The target is a GyrI-like domain-containing protein.

Target sequence: MQGGTILINPTLVNLEGFQVTGISARTSNAQEAEGQGAIPKLWQTFYEQQVSFKIPYSVPNSPTLGVYTDYENGVNGLYTMLIGLKAADITDVPVGLSTTTIPAGKYAVFTTEKGPVYQNVPACWAAIW

Starting antibody Fv, with heavy (HC) and light (LC) chains each numbered sequentially: VH: QVQLVQSGGGVVQPGRSLKLSCLASGYNFSDYWMNWVKQRPGRGLEWIGRITRSDKSLHYNQDFKDRFTISRDKSKNTLYLQMNSLRPEDTAVYYCARQDGVQLADWGQGTLVTVSS VL: DIQMTQSPSTLSASVGDRVTITCKASENIDFRLSWYQQKPGKAPKLLIYGASILHTGVPSRFSGSGSGTDFTLTISSLQPDDFATYYCGQSLSKPRTFGQGTKVEVK

Backbone model:
């Protein structure tokens, strides 16, 4: 794997677990590839509607997180994409918001190089898959 | 066109109770958190508490938790503040406010409560 | 509880003046700050949320800035309609708390 612009070596980290509140959509890689994808619209909605300012109990200085969960059939099936912030309490959120819990445990962290998101994020995913 | 129309204020003696009403229109009342805010004459704003979307959680400022109860009747689009064991320092204008996300976006006109002997 | 401290308590200004009001939080609230305007006998009105986002219908002469603990409301050219009391409020934690207010009055 010496021919790419980035070598992706994961860092192993222990996370104490946390909760995320945001907006979500159910989709698949097939749907995203066919131009019927929900993920670009979800990102657009998140920023245009100021969703980050509407999340109760959001943790100060939380990064904006995109969380992929609830896979039905691995990479080929439906999954949930949630865009949100870390939140200290996820009980009884406002209408239109969704929640998820990131369990405590060990995680592999893959880091892209700095640069255009439209280029580096797809390249990182392609390297992982 | 969010509107919050308040009623139920008046003059009461110390130790008595009063129930304030806040009638909501122009939005889906059940979908939003609702707040009560107190303002003593010539003073700033003091948050009393709120009721969440599902009515599962009531959040109170501890200064009011023992004497004040927030509720709502979704079929009547009405938010309530039950105030018990009233004291002279409870003399204030009481506002209801609709929470949009985390900010108090829409406010009722206020209800004056006067507690005096 | 997070304490919110405004400066100044009272400000005398003329139409056309640039007005600046500050608000300091007792701990880091990131951007979880709103500004409200209140005229005598009226309810508070939301002006700015998220420290810098103008609420719908608020004139562009109002702006907000800051993050963390130090925040500013600016009125770029004061209009007659702007003589009022202004409050900041934090929405990070319970109880939600407000500054003591800044009265902007005619010079």
């Amino acid at each position: 794997m010496q021919g790419g612009t980035i070598l992706i070596n994961p860092t192993l980290v222990n996370l104490e677990g946390f909760q995320v509140t945001g907006i979500s959509a159910r989709t698949s890689n097939a749907q995203e590839a066919e131009g019927q994808g929900a993920i670009p619209k979800l990102w657009q909605t998140f920023y245009e509607q100021q969703v980050s300012f509407k999340i109760p109990y959001s943790v100060p200085n939380s990064p904006t997180l995109g969380v992929y969960t609830d896979y039905e059939n691995g990479v080929n099936g439906l999954y949930t994409m949630l865009i949100g912030l870390k939140a200290a309490d996820i009980t009884d959120v406002p209408v239109g918001l969704s929640t998820t819990t990131i369990p405590a445990g060990k995680y592999a962290v893959f880091t892209t190089e700095k640069g255009p998101v439209y280029q580096n994020v797809p390249a990182c995913w392609a390297a992982i898959w | 066109q969010v509107q919050l129309v308040q009623s139920g204020g008046g003059v009461v003696q110390p130790g008595r109770s009063l129930k304030l009403s806040c009638l909501a229109s122009g939005y889906n009342f059940s979908d939003y958190w609702m707040n009560w805010v107190k303002q003593r004459p010539g003073r700033g704003l003091e948050w009393i508490g709120r009721i969440t979307r599902s009515d599962k959680s009531l959040h109170y400022n501890q200064d009011f938790k023992d004497r004040f109860t927030i509720s709502r009747d979704k079929s009547k689009n009405t938010l309530y503040l039950q105030m018990n064991s009233l004291r002279p320092e409870d003399t204030a204008v009481y506002y209801c406010a609709r929470q949009d996300g985390v900010q108090l976006a829409d406010w009722g006109q206020g209800t004056l409560v006067t507690v005096s002997s | 509880d997070i304490q919110m401290t405004q400066s100044p308590s009272t400000l005398s200004a003329s139409v056309g003046d640039r007005v600046t009001i500050t608000c300091k939080a007792s701990e880091n609230i990131d951007f979880r700050l709103s500004w409200y305007q209140q005229k005598p006998g009226k309810a508070p009105k939301l002006l700015i949320y998220g420290a810098s986002i103008l609420h719908t219908g608020v004139p562009s002469r109002f702006s907000g800035s800051g993050s963390g603990t130090d925040f500013t409301l600016t009125i770029s050219s004061l209009q007659p309609d702007d003589f009022a009391t202004y409050y900041c409020g934090q929405s990070l934690s319970k109880p939600r708390t407000f500054g003591q207010g800044t009265k902007v009055e005619v010079k």

All structures and binding changes here are computed, not measured, and reflect how favorably a prediction rates each variant's interface.

## Candidate 1: HC D31E + S57T + G101M

In the starting parent, HC Asp31 rests against target Val95. HC Ser57 only grazes target Thr91 and Asp92, as HC Gly101 does target Lys54.

Predicted affinity decreases, and the parent is kept. No reliable binding pose emerges, so the contacts cannot show which of the larger side chains is responsible.

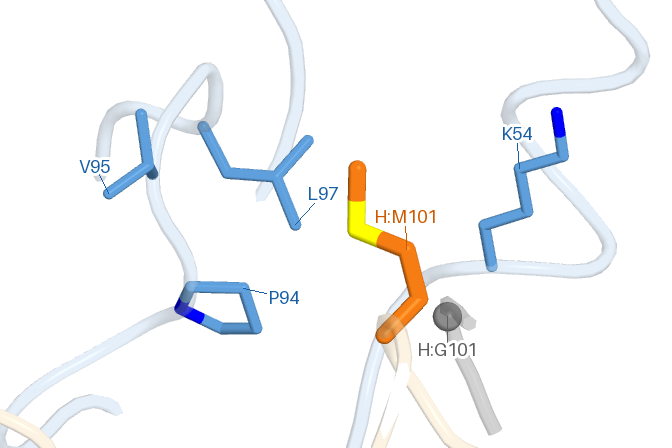
HC G101M near target Lys54, Pro94, Val95 and Leu97, with the old residue gray, the new one orange and the target blue. Dashes in these pictures mark polar contacts in a single prediction; the text goes by what most predictions agree on, which may be fewer bonds.

## Candidate 2: LC F31E + I53F

LC Phe31 and Ile53 both lie against target Phe53, and the isoleucine also meets target Gln50.

The candidate ranks higher and becomes the parent. Both new residues keep these partners. LC Arg32 gains hydrogen bonds to the backbone of target Ser52 and Ile55, while LC Tyr49 trades contact with target Phe53 for a hydrogen bond to target Gln50. Relocating an aromatic ring may seat the light chain better, though neither replacement is tested alone.

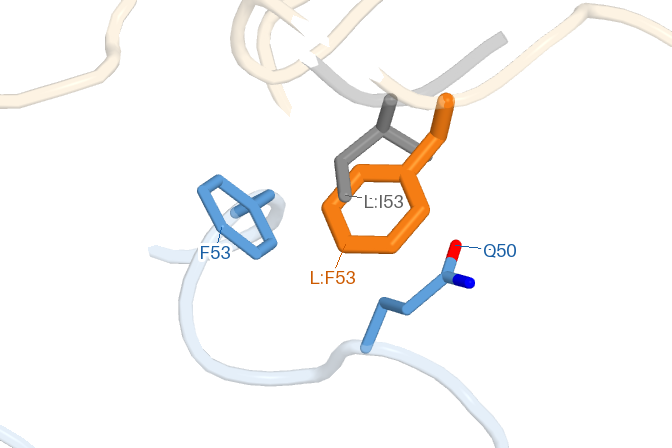
LC I53F beside target Gln50 and Phe53.

## Candidate 3: HC D31E + LC G50S

HC Asp31 contacts target Val95, and LC Gly50 just brushes target Phe53.

The result is a predicted loss, and the parent stands. The complex cannot be modelled with confidence. Both candidates carrying HC D31E have now lost, which casts suspicion on the longer acid without isolating it.

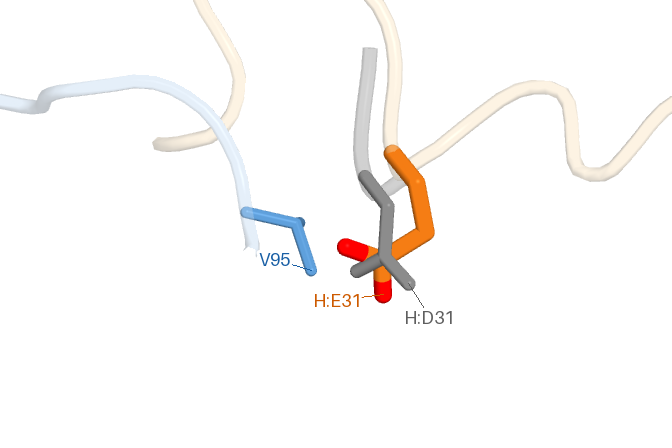
HC D31E beside target Val95.

## Candidate 4: HC V102A

HC Val102, in CDR-H3, sits against target Lys54 and Pro56.

Predicted affinity increases, and alanine is carried forward. It keeps both contacts and adds a backbone-to-backbone hydrogen bond with target Lys54, probably because removing valine's branches lets the main chains approach. Elsewhere, HC Tyr32 takes over target Val95 from HC Asp31 and Arg53, HC Trp33 reaches target Val93, and HC His59 loses its hydrogen bond to target Tyr57.

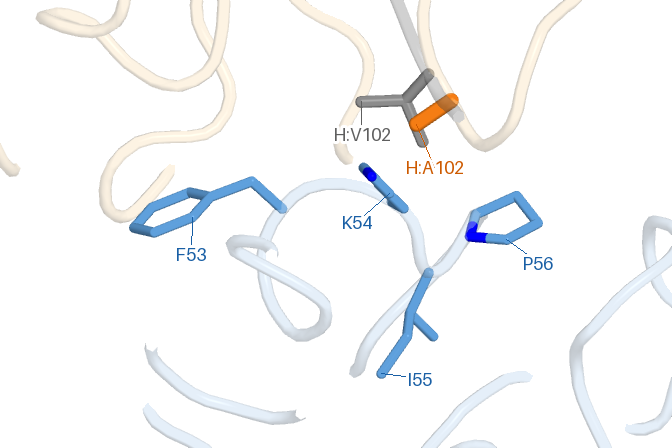
HC V102A beside target Phe53 through Pro56.

## Candidate 5: HC Y32N + LC N28T + LC R32Y

HC Tyr32 covers target Val95, and LC Asn28 hydrogen-bonds to target Asn61. LC Arg32 leans on target Phe53 and bonds to target Ser58 and the Ser52 backbone.

This combination ranks far lower and is dropped. With no dependable pose, the cause is uncertain, but a rigid tyrosine is unlikely to reproduce the hydrogen bonds of a long, flexible arginine.

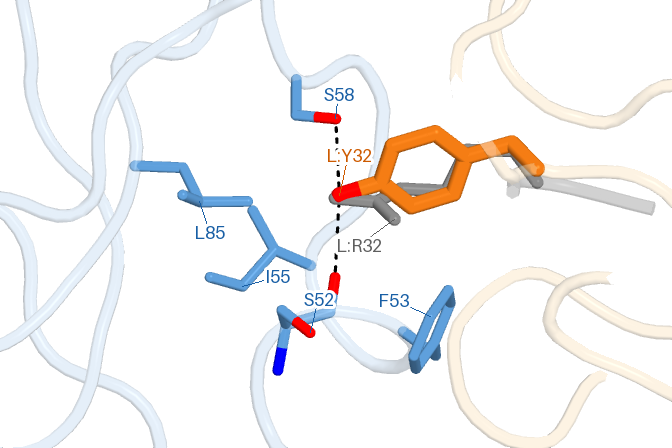
LC R32Y among target Ser52, Phe53, Ile55 and Ser58.

## Candidate 6: HC G101Y + HC A102P + LC F53I

HC Gly101 skims target Lys54, Pro56 and Pro94, while HC Ala102 bonds to the target Lys54 backbone. LC Phe53 contacts target Gln50 and Phe53.

A predicted loss leaves the parent unchanged. HC Tyr101 settles against target Lys54 and Pro94, and LC Ile53 keeps the ring's partners. HC Pro102, however, shifts to target Phe53 and gives up the backbone bond. Proline has no amide hydrogen to donate, which may explain the loss.

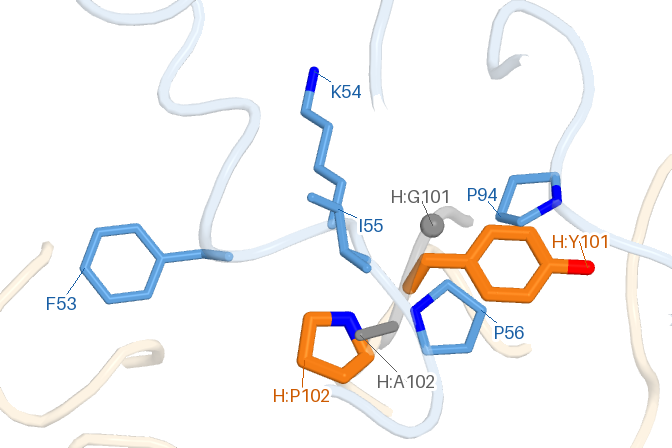
HC G101Y + A102P near target Phe53, Lys54, Pro56 and Pro94.

## Candidate 7: HC G101M + Q103L

HC Gly101 makes only glancing contact with target Lys54, Pro56 and Pro94, as does HC Gln103 with target Phe53 and Lys54.

The pair brings a predicted gain and is adopted. HC Met101 reaches target Lys54, Gly96 and Leu97, HC Leu103 also meets that lysine, and HC Asp31 regains target Val95. Lysine's long hydrocarbon stem plausibly suits these nonpolar neighbors. HC G101M also appears in candidate 1, so a losing combination need not rule out each of its members.

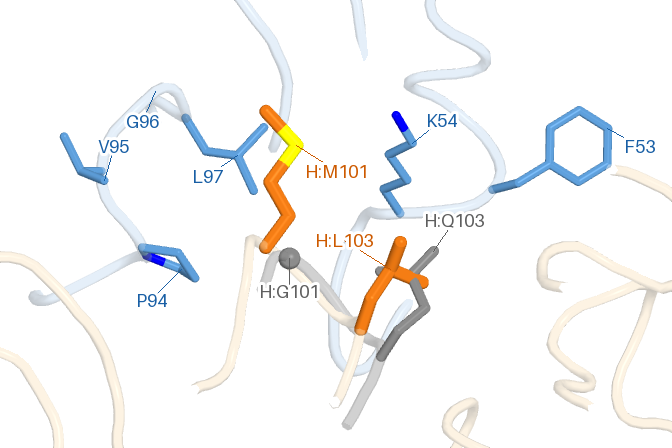
HC G101M + Q103L around target Lys54, Gly96 and Leu97.

## Candidate 8: HC R53L + LC Y49R

HC Arg53 forms a salt bridge with target Asp92 and a hydrogen bond to the target Val93 backbone. LC Tyr49, a framework residue, bonds to target Gln50 and lies against target Lys54.

Predicted affinity decreases sharply, so neither replacement is kept. No trustworthy pose is available, but leucine cannot supply arginine's side-chain bonds, and a new positive charge near target Lys54 may be repelled.

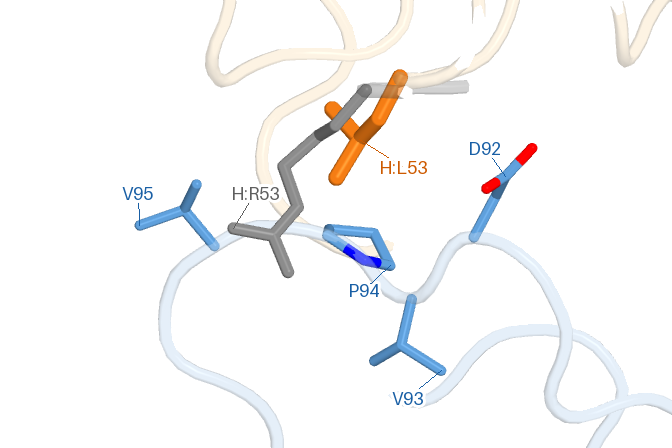
HC R53L beside target Asp92 through Val95.

## Candidate 9: LC R32Q + Y49A

LC Arg32 engages target Ser52, Phe53 and Ser58, while LC Tyr49 spans target Gln50 and Lys54.

The candidate ranks lower and is set aside. LC Gln32 keeps target Phe53 and Ser58 and moves its backbone bond to target Ile55. LC Ala49 touches only target Phe53, which LC Glu31 no longer contacts. Since glutamine preserves much of arginine's role, the missing tyrosine contacts are a plausible cause.

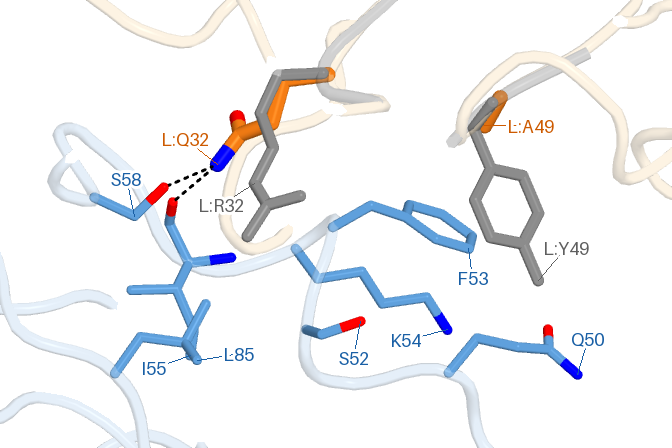
LC R32Q + Y49A near target Gln50, Phe53, Lys54 and Ser58.

## Candidate 10: HC Y32W + LC Y49D + LC F53Y

HC Tyr32 meets target Val95. LC Tyr49 and Phe53 share target Gln50 and also contact target Lys54 and Phe53, respectively.

A large predicted loss follows, and the parent remains. The pose is too uncertain to interpret. Aspartate may be too short to stand in for LC Tyr49, or the enlarged aromatic residues may fit poorly.

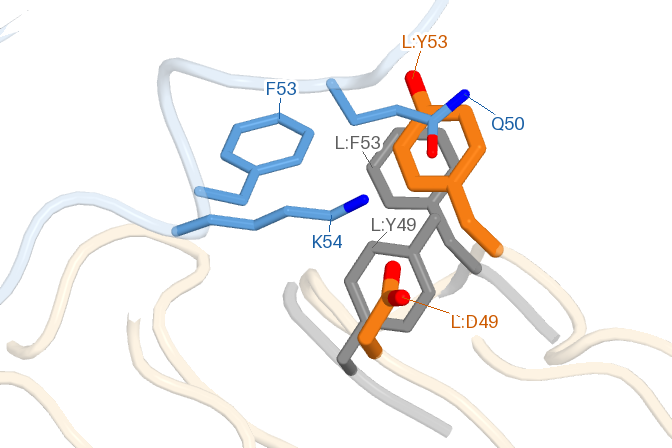
LC Y49D + F53Y near target Gln50, Phe53 and Lys54.

## Candidate 11: HC L103S

HC Leu103 lies along target Lys54.

Predicted affinity decreases, so leucine stays. Serine makes no lasting target contact, and LC Tyr49 loses its bond to target Gln50. This single replacement suggests that nonpolar bulk here is useful, consistent with the weak contact made by the original glutamine.

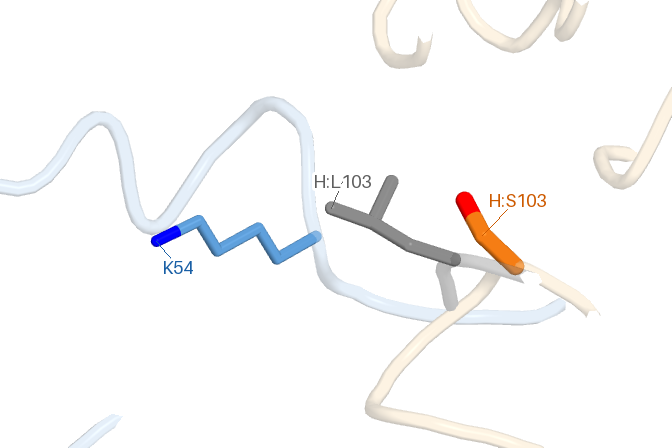
HC L103S beside target Lys54.

## Candidate 12: HC W33F + HC R53M + LC K94W

HC Trp33 spreads across target Pro56, Tyr57, Ile90, Val93 and Pro94 and bonds to the target Asp92 backbone. HC Arg53 pairs with that aspartate, and LC Lys94 touches target Tyr57.

The trio ranks lower and is discarded. LC Trp94 keeps target Tyr57, but HC Phe33 reaches only target Asp92 through Pro94, and HC Met53 scarcely engages. The smaller ring and the lost polar bonds probably both matter.

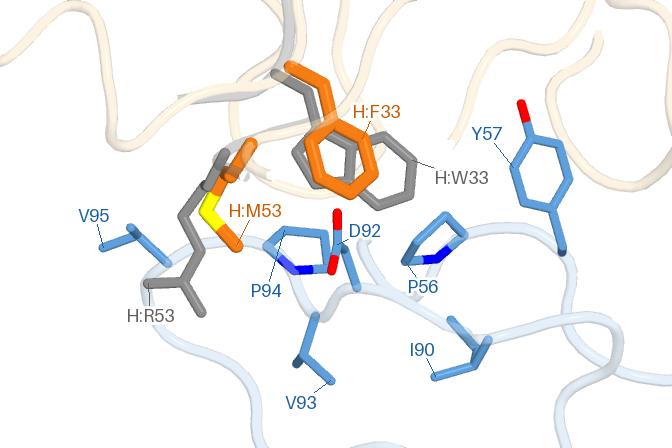
HC W33F + R53M near target Pro56, Tyr57, Asp92 and Pro94.

## Candidate 13: LC H55Q + S91H + R96S

LC His55 and Arg96 have no persistent target contact, and LC Ser91 only grazes target Tyr57.

Predicted affinity increases, making this the parent. The new residues remain equally peripheral. HC His59, however, now rests on target Tyr57 and hydrogen-bonds to it, while HC Arg53 still touches target Asp92 but loses the salt bridge. Direct contacts do not explain the gain, which may come from a shift in neighboring loops.

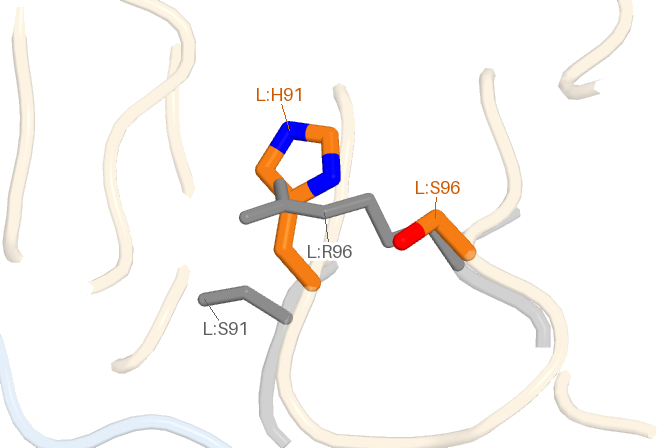
LC S91H + R96S, with no target residue near enough to draw.

## Candidate 14: HC R53I + L103R

HC Arg53 contacts target Asp92 and Pro94 and bonds to the target Val93 backbone. HC Leu103 flanks target Lys54.

The predicted loss is large, and the parent is retained. No convincing pose forms. Isoleucine lacks arginine's side-chain donors, and HC Arg103 would bring like charges together, so either could be responsible.

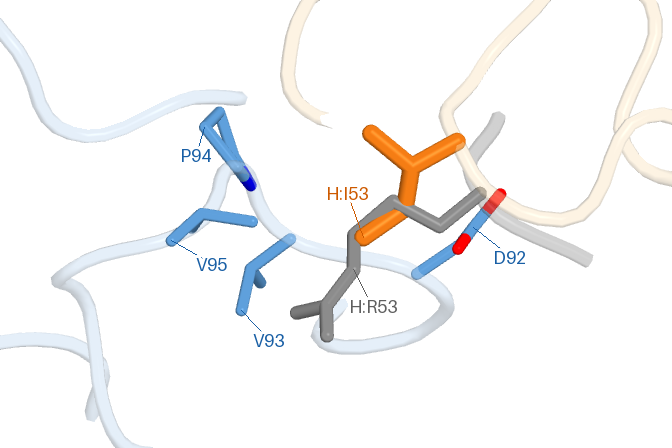
HC R53I beside target Asp92 through Val95.

## The resulting design

Candidate 13 is the best overall and ranks far higher than the start, with a confidently predicted interface. It carries HC G101M + V102A + Q103L and LC F31E + I53F + H55Q + S91H + R96S.

Final sequence: VH: QVQLVQSGGGVVQPGRSLKLSCLASGYNFSDYWMNWVKQRPGRGLEWIGRITRSDKSLHYNQDFKDRFTISRDKSKNTLYLQMNSLRPEDTAVYYCARQDMALLADWGQGTLVTVSS VL: DIQMTQSPSTLSASVGDRVTITCKASENIDERLSWYQQKPGKAPKLLIYGASFLQTGVPSRFSGSGSGTDFTLTISSLQPDDFATYYCGQHLSKPSTFGQGTKVEVK

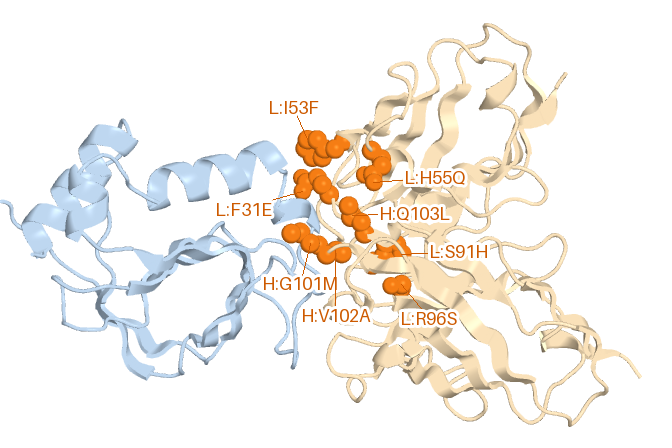
The final complex, with the target pale blue, the binder pale orange and side chains that differ from the start as orange spheres.

## What the target favors

Around target Lys54, the predictions favor a small residue with a free backbone amide at HC 102, flanked by nonpolar methionine and leucine. HC Ala102 and Leu103 have the clearest support, from single replacements.

The other preferences are inferred from combined changes. Target Asp92 through Val95 suit the broad ring of HC Trp33 and the hydrogen-bond donors of HC Arg53, with HC Tyr32 covering the valine. Target Gln50 and Phe53 suit aromatic LC Tyr49 and Phe53, while target Ser58 and the nearby backbone suit a long donor such as LC Arg32. HC Arg50, Thr52, Ser54 and His59 add modelled hydrogen bonds to target Tyr57 or Asp92, but are never varied.

The predictions argue against valine or proline at HC 102, serine or arginine at HC 103, nonpolar residues at HC 53, a smaller ring at HC 33, and removal of the ring at LC 49.